# Reading a nanobody interface with YgiN, swap by swap

The target, quinol monooxygenase YgiN from Thermoactinomycetaceae: MNTHFGMYVKFTSHKGKRDLLVKELLTAAKNLQSIEGCLLYIINSSSSDENTVWVTEVWESPEAHKASLLLEESKAAIERAKNLIISVESIELSTIGGKGL

The starting nanobody: EVQLVESGGGVVQPGGSLRLSCAASGSLAEFGIAAWYRQAPGKQRELVALIFSSESTKSADSVKGRFTISRVNAKDTVYLQMNSLRPEDTALYYCYMFKDYLIGYEEYWGQGTLVTVSS

Co-folded model of the target and the binder:
Amino acid sequence: MNTHFGMYVKFTSHKGKRDLLVKELLTAAKNLQSIEGCLLYIINSSSSDENTVWVTEVWESPEAHKASLLLEESKAAIERAKNLIISVESIELSTIGGKGL
Amino acid sequence: EVQLVESGGGVVQPGGSLRLSCAASGSLAEFGIAAWYRQAPGKQRELVALIFSSESTKSADSVKGRFTISRVNAKDTVYLQMNSLRPEDTALYYCYMFKDYLIGYEEYWGQGTLVTVSS
């Protein structure tokens, strides 16, 4: 059994707010470095859409991801990011493996 | 606007048992995490046990093997079975429920139920 819980998350920012959103997401990524259940958290700006950020996430389990949201740092990051974001979409995946894991 | 109502607290001797109940006014099935926290006098509030909608659980090391959290979605109720109680378990016990969204979250706290373990 070597699959993990993966997510592709698409953030659409308000016009002019993408760089601020990236800063908040990078802060979240730093806070996750000490979290054992988070295996990968990569922030990507869209090359073709100036208001889009994609995040590639891999977690040990859906429960590990959900438990991370109880952290005060995570709640604070959500509160700071709310006003930068028009919408969020996600695709849930079973991560089988690959370079970087 | 979910209300959480705890019951089952009281005074018990060391080694005794209590079962705490937390009734939710809304659908418990909508909450991905339900939990019990406690706060002893002069201490910070601490997680005692949590249960996911999958019914997987986690407990603080200080209560492992003695406390069991469970949820019954059909009754919209979360339980904490506390066995082999010790004086250091004396605290105000709070029910907590958490629902996350892609952008945001909702969290709800009960008012607390007092557990006193004393001889």

The site is a helical stretch of the target, around Glu63 to Lys82, and a nearby strand carrying Val88. The nanobody meets it with all three binding loops, CDR1, CDR2 and CDR3. Residues are numbered sequentially along each chain, without an antibody numbering scheme.

All structures and binding effects here are computed, and only experiments could confirm them. Every swap is in the binder, and each mutant is built from and compared with the current lead, initially the starting nanobody.

## Gly32 to Met, Phe98 to Leu, Tyr105 to Gly

Problem: Are these swaps likely to hurt the interaction?

Solution: Yes, predicted binding is far worse, and no reliable pose emerges. In the lead, CDR1's Gly32 grazes target Lys66. In CDR3, Phe98 rests on target Leu69 and Leu70, and Tyr105 on target Lys75 and Ile78. Removing both rings plausibly costs too much buried surface.

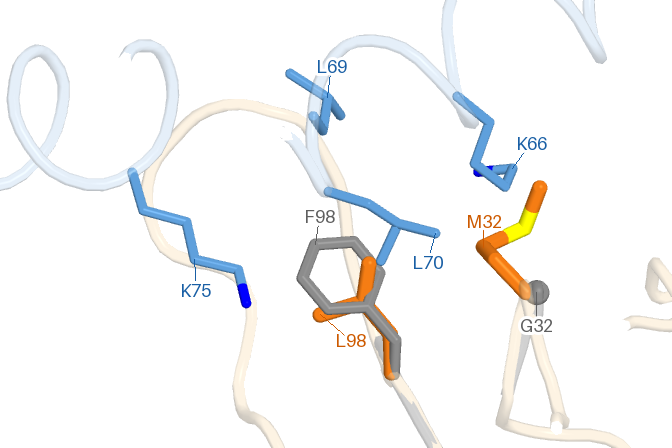
Gly32 to Met and Phe98 to Leu, overlaid on the earlier pose by target Lys66, Leu69 and Leu70, with old side chains gray, new ones orange and target residues blue. Only one of the repeated predictions is pictured each time, with dashes for its possible hydrogen bonds; the discussion ignores those that don't recur across predictions.

## Ile33 to Phe, Ser56 to Phe, Phe98 to Leu

Problem: Keep or toss, binding-wise?

Solution: Toss; modelled binding worsens greatly, leaving no trustworthy structure. CDR1's Ile33 normally lies against target Lys66 and Leu70, while CDR2's Ser56 skims target Glu63. New rings may crowd those spots, and Phe98 is again missing.

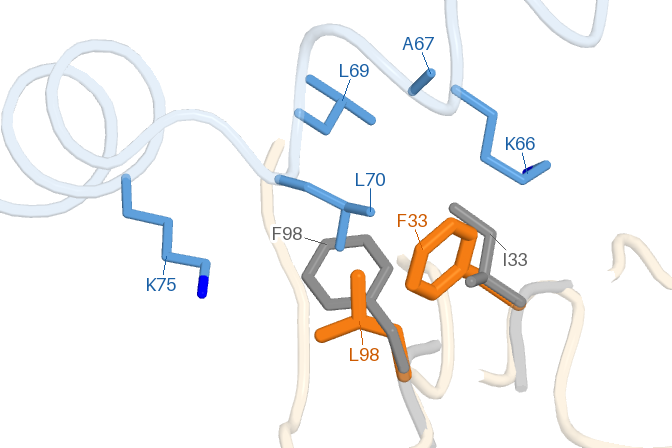
Ile33 to Phe and Phe98 to Leu, overlaid on the earlier pose near target Lys66, Leu69 and Leu70.

## Ser54 to Tyr, Ser56 to Asn, Phe98 to Ala

Problem: What is the impact on binding strength?

Solution: Predicted strength falls sharply, and the mutant cannot be placed with confidence. It replaces CDR2's Ser54, which hydrogen-bonds to target Glu63, and leaves only a methyl group at 98 to cover the target's leucines.

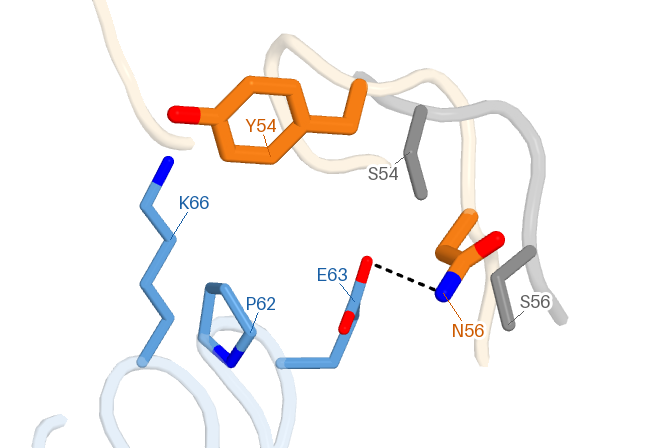
Ser54 to Tyr and Ser56 to Asn beside target Pro62, Glu63 and Lys66.

## Ile33 to Tyr, Gly104 to Phe, Glu107 to Tyr

Problem: Does this mutant bind more tightly than the current lead?

Solution: No, far less tightly in the prediction, with no dependable pose. CDR3's Glu107 gives up the charge that pairs with target Lys75. Rings at 33 and at CDR3's 104, where glycine only brushes target Ile78, may also fit poorly.

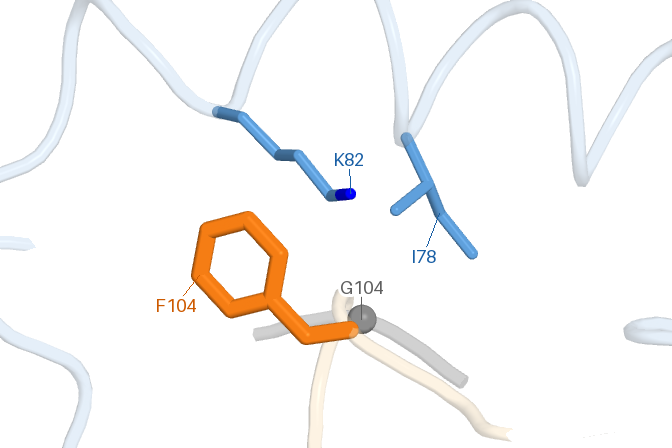
Gly104 to Phe, overlaid on the earlier pose near target Ile78 and Lys82.

## Gly32 to Asp, Gly104 to Asp

Problem: Does this mutant hold the target more tightly?

Solution: Seemingly yes; predicted binding improves, and it becomes the current lead. Two glycines with little contact now form salt bridges, Asp32 with target Lys66 and Asp104 with target Lys82. These pairings apparently outweigh Asp104's closeness to the like-charged target Glu79, though their separate contributions are unknown.

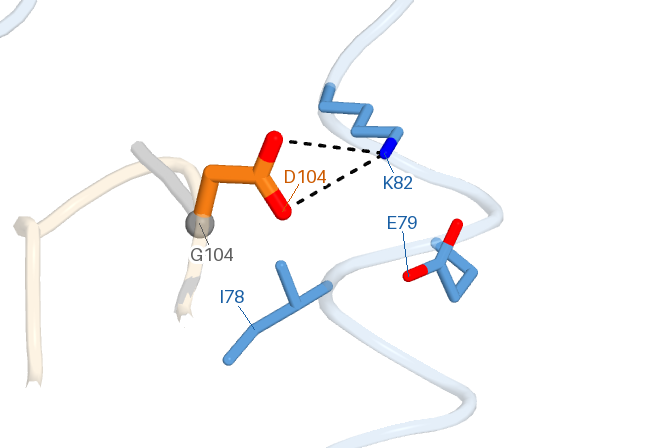
Gly104 to Asp among target Ile78, Glu79 and Lys82.

## Leu50 to Tyr, Tyr96 to Phe

Problem: Is binding better after these swaps, or not?

Solution: Not; it is computed to be much worse. CDR2's position 50 goes from grazing target Leu70 to pressing on it and Ala67. But Phe96, in CDR3, lacks the hydroxyl that bonded to target Lys75. New framework contacts appear while Asp100 and Asp104 lose their salt bridges, suggesting that the binder shifts.

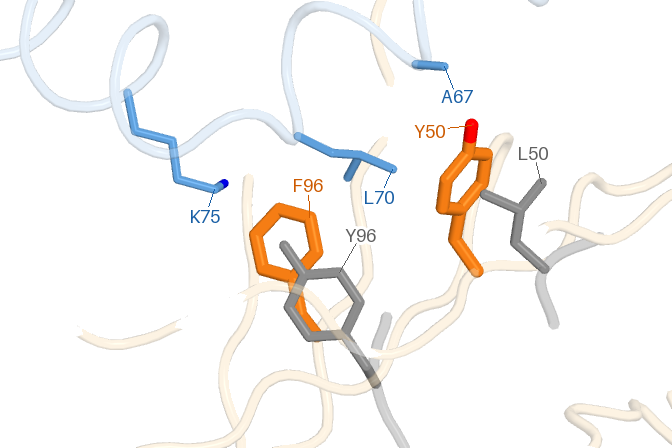
Leu50 to Tyr and Tyr96 to Phe with target Ala67, Leu70 and Lys75.

## Ser56 to Gly, Asp100 to Leu, Ile103 to Thr

Problem: Should we expect these swaps to harm the interaction?

Solution: Yes, predicted binding weakens. In CDR3, Leu100 still touches target Leu69 but cannot pair with Lys66 as aspartate did. The smaller, polar Thr103 keeps target Val88 and loses Ile85. Gly56 gives up a faint contact with target Glu63.

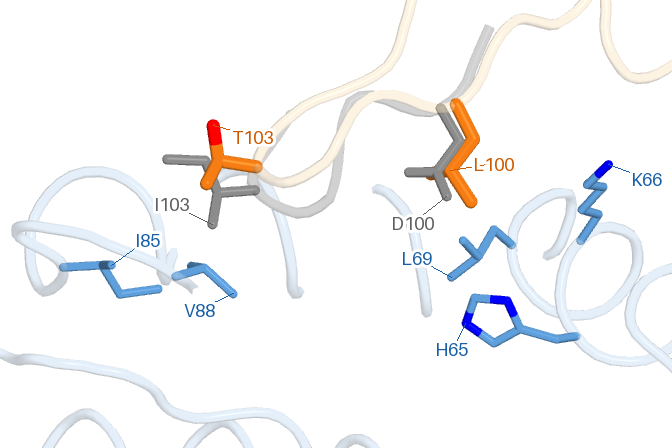
Asp100 to Leu and Ile103 to Thr near target Lys66, Leu69, Ile85 and Val88.

## Leu28 to Ile, Tyr101 to Leu, Ile103 to Phe

Problem: For binding, is this one to keep or toss?

Solution: Keep; modelled binding improves, making this the current lead. Phe103 retains target Ile85 and Val88 and reaches a hydrophobic pocket lined by Phe11, Leu25, Ile78 and Ala81. Neighboring Leu102 adds target Glu89 and Ser90. Positions 28 (CDR1) and 101 (CDR3) make no lasting contact before or after, so filling the pocket is the likeliest explanation.

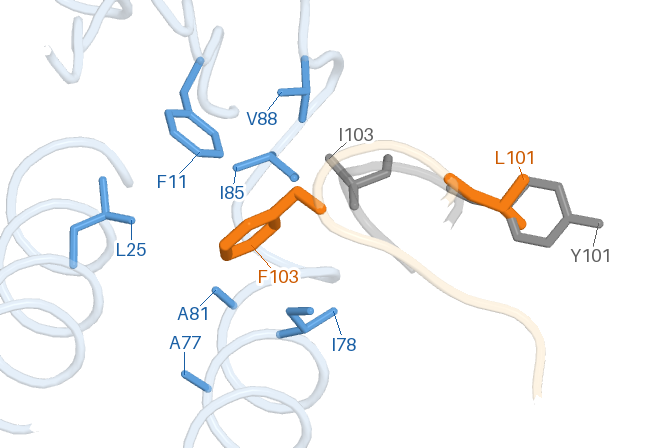
Ile103 to Phe and Tyr101 to Leu, with target Phe11, Leu25, Ile78 and Ala81.

## Ala34 to Leu, Lys58 to Arg, Phe103 to Trp

Problem: How does binding strength respond?

Solution: Predicted strength increases, and this mutant takes over as the current lead. Trp103 stays in the pocket, trading target Ile85 and Val88 for Ala77. CDR2's Arg58 lightly touches target Ser61, Glu63, Ala64 and Ala67, which lysine did not, while CDR1's position 34 remains out of contact. The larger ring may fit better, but the credit cannot be divided.

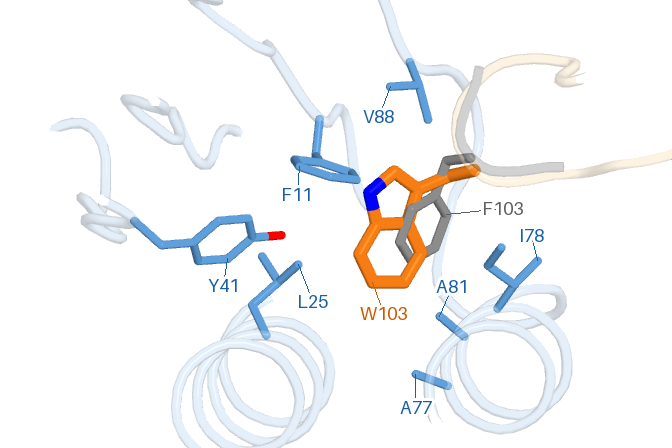
Phe103 to Trp among target Phe11, Leu25, Ala77, Ile78 and Ala81.

## Phe52 to Ile, Glu107 to Asn

Problem: Is this mutant a tighter binder than the current lead?

Solution: No, it is predicted to be much weaker. CDR2's Ile52 keeps target Glu63 and Lys66 but misses Ala67, which the ring covered, and Ser54 loses its hydrogen bond. Neutral Asn107 cannot maintain the salt bridge to target Lys75.

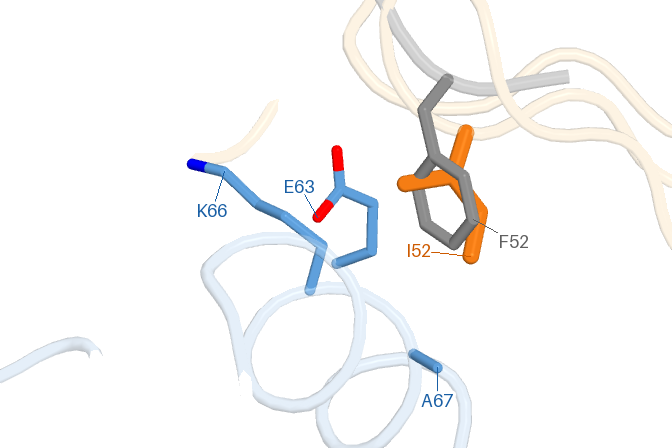
Phe52 to Ile against target Glu63, Lys66 and Ala67.

## Leu50 to Ile, Leu102 to Ile, Asp104 to Val

Problem: Do these swaps tighten the grip?

Solution: Seemingly not; the modelled grip loosens greatly. Ile102, branching nearer the backbone, keeps only Val88 on the target strand. Val104 forfeits the bridge to target Lys82, and Trp103 loses target Ala77. Position 50 still just grazes target Leu70.

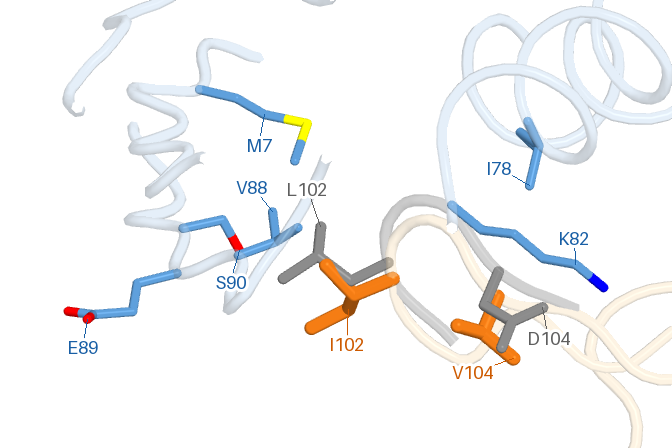
Leu102 to Ile and Asp104 to Val near target Lys82, Val88, Glu89 and Ser90.

## Asp32 to Glu, Asp104 to Leu

Problem: Is binding better afterward?

Solution: No, the prediction is worse. Glu32 and Leu104 still touch target Lys66 and Lys82 respectively, but both salt bridges vanish, as does Trp103's contact with target Ala77. Glutamate keeps the charge, so side-chain length may matter at 32.

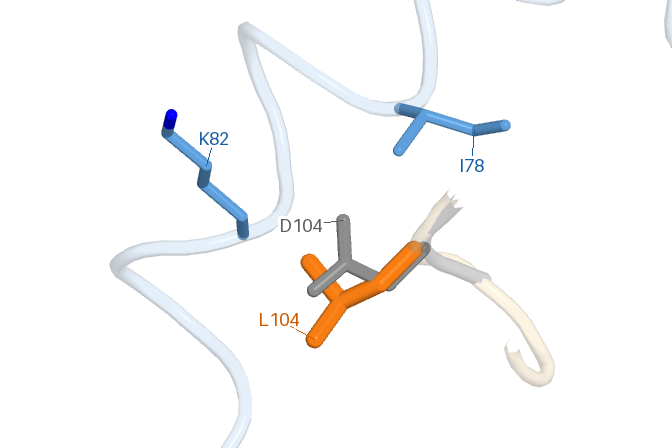
Asp104 to Leu beside target Ile78 and Lys82.

## Phe52 to Leu, Phe98 to Ile, Asp100 to Tyr

Problem: Is the interaction likely to suffer from these swaps?

Solution: Yes, severely, according to the model. Tyr100 spreads along the target helix from Leu69 to Ile78 but abandons Lys66. Ile98 leaves the target's leucine pair, Leu52 moves to target Leu70, and Ser54's hydrogen bond breaks. The interface appears to slide, and its new contacts do not compensate.

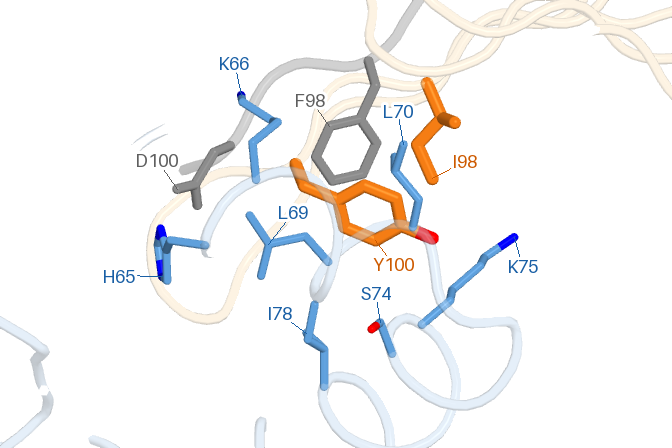
Asp100 to Tyr and Phe98 to Ile along target Lys66, Leu69, Leu70 and Lys75.

## Leu102 to Trp, Glu107 to Asp

Problem: Would you keep or toss this pair?

Solution: Toss; computed binding worsens. Trp102 retains target Val88 and Ser90 but loses Glu89. Asp107 preserves the bridge to target Lys75, and Trp103 even gains target Ile85. These small changes do not clearly explain the decline.

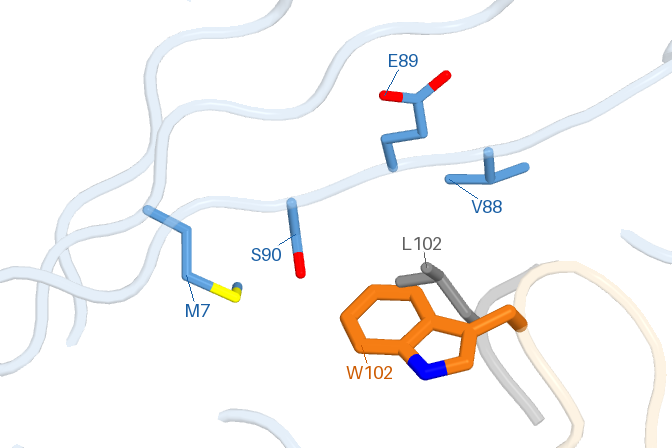
Leu102 to Trp beside target Val88, Glu89 and Ser90.

## Ile33 to Phe, Ser54 to Gly, Phe98 to His

Problem: What happens to binding strength?

Solution: Predicted strength drops steeply, and no convincing pose is found. Gly54 has no hydroxyl for target Glu63, polar histidine is probably a poor partner for target Leu69 and Leu70, and Phe33 may be too bulky.

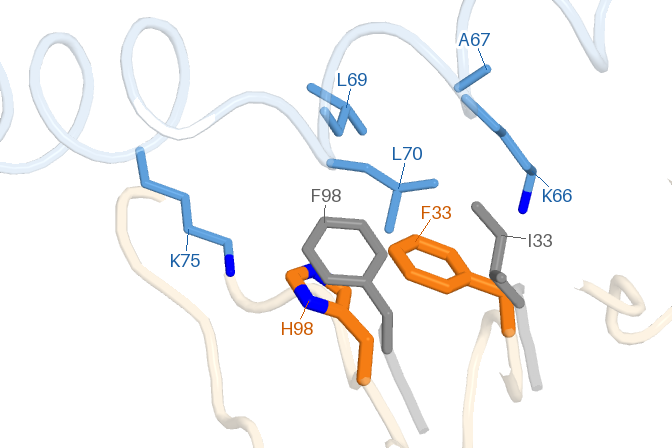
Ile33 to Phe and Phe98 to His near target Lys66, Leu69 and Leu70.

## Asp32 to Arg, Tyr96 to Asn, Asp100 to Glu

Problem: Does this mutant bind more tightly than the current lead?

Solution: No, it is expected to bind far less tightly, and its placement is uncertain. Both aspartates that paired with target Lys66 change, one to a positive residue that could repel it. Asn96 also removes the ring that lay on target Leu70.

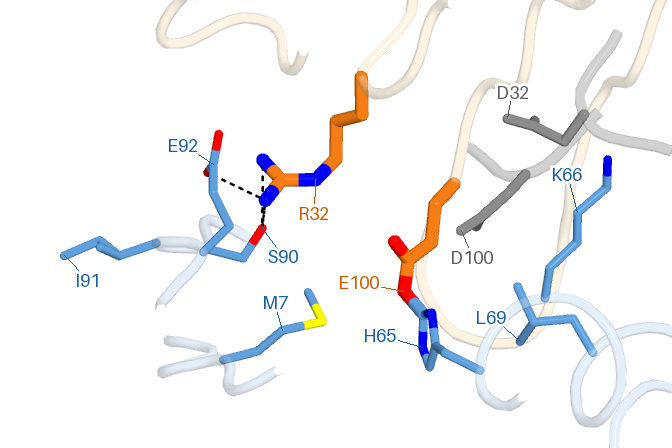
Asp32 to Arg and Asp100 to Glu around target His65, Lys66 and Leu69.

## Arg58 to Asn, Asp100 to Phe, Tyr105 to Glu

Problem: Does this mutant hold on more firmly?

Solution: Seemingly not; its predicted hold is far weaker, without a credible pose. Phe100 offers target Lys66 no charge, and Asn58 lacks arginine's reach. In the lead, Tyr105 covers target Lys75 and Ile78 and hydrogen-bonds to Glu79, which a glutamate might repel.

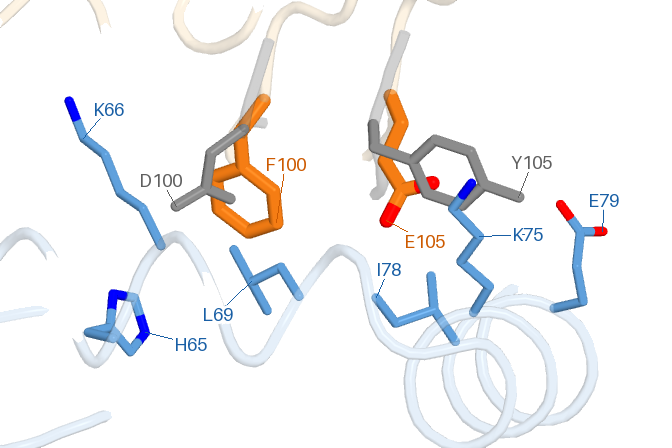
Asp100 to Phe and Tyr105 to Glu near target Lys66, Lys75, Ile78 and Glu79.

## Ile33 to Val, Ser54 to Trp, Trp103 to Asp

Problem: Does binding improve, or not?

Solution: Not; it is modelled as worse. Asp103 leaves the pocket for target Ile85 and Val88, as expected of a charge that is costly to bury. The shorter Val33 only skims target Lys66 and Leu70. Trp54 keeps a hydrogen bond to target Glu63 and adds packing, which may soften the loss.

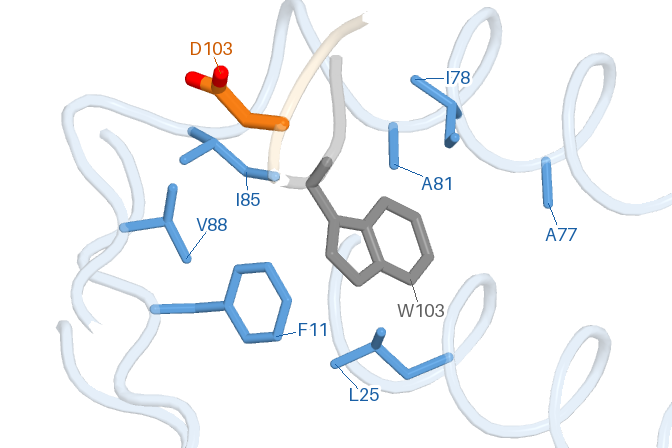
Trp103 to Asp with target Phe11, Leu25, Ile85 and Val88.

## Ala29 to Ser, Asp32 to Gly, Arg58 to Lys

Problem: Are these swaps likely to hurt binding?

Solution: Yes, predicted binding is much worse. Gly32 loses the bridge to target Lys66, Lys58 loses arginine's light contacts, and Trp103 slips off target Ala77. CDR1's position 29 has no steady contact either way. Undoing two earlier swaps is the probable cause.

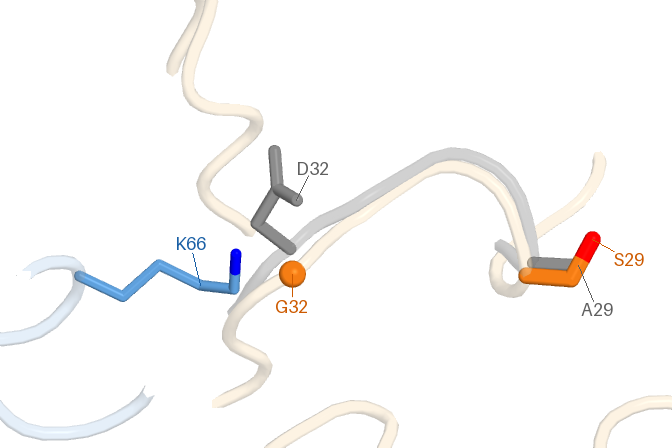
Asp32 to Gly and Ala29 to Ser, with target Lys66.

## What this target wants

The best design overall is the current lead, predicted to bind far better than the start, with a confidently modelled interface. It carries Leu28 to Ile, Gly32 to Asp, Ala34 to Leu, Lys58 to Arg, Tyr101 to Leu, Ile103 to Trp and Gly104 to Asp.

Its sequence: EVQLVESGGGVVQPGGSLRLSCAASGSIAEFDILAWYRQAPGKQRELVALIFSSESTRSADSVKGRFTISRVNAKDTVYLQMNSLRPEDTALYYCYMFKDLLWDYEEYWGQGTLVTVSS

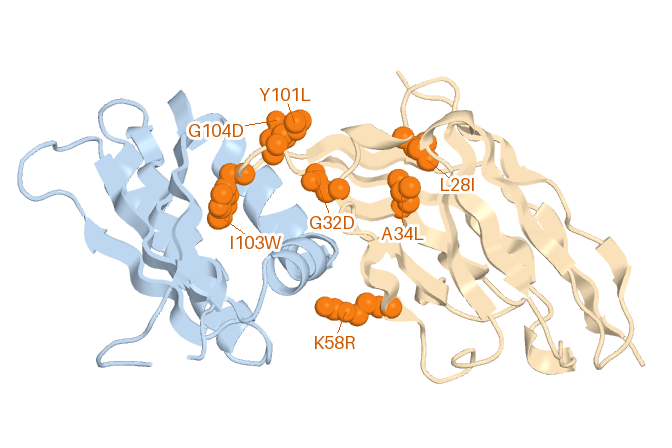
The final complex, target pale blue and binder pale orange, with side chains that differ from the start as orange spheres.

Because swaps came in groups, these lessons are inferences. The predictions favor a large aromatic residue at binder position 103, filling the target pocket around Phe11, Leu25, Ile78 and Ala81. They also favor acids facing the target's lysines: Asp32 and Asp100 at Lys66, Glu107 at Lys75, and Asp104 at Lys82.

On the target helices, they favor keeping the binder's Ile33, Phe52, Tyr96, Phe98 and Tyr105 for packing, with a hydrogen-bond donor at 54 for target Glu63. The binder's Leu102 suits the target strand.

The predictions argue against trading those acids for neutral residues, shrinking the rings, putting a ring at 33, or placing a small polar or charged residue at 103. Every mutant that replaces Phe98 is predicted to bind far worse.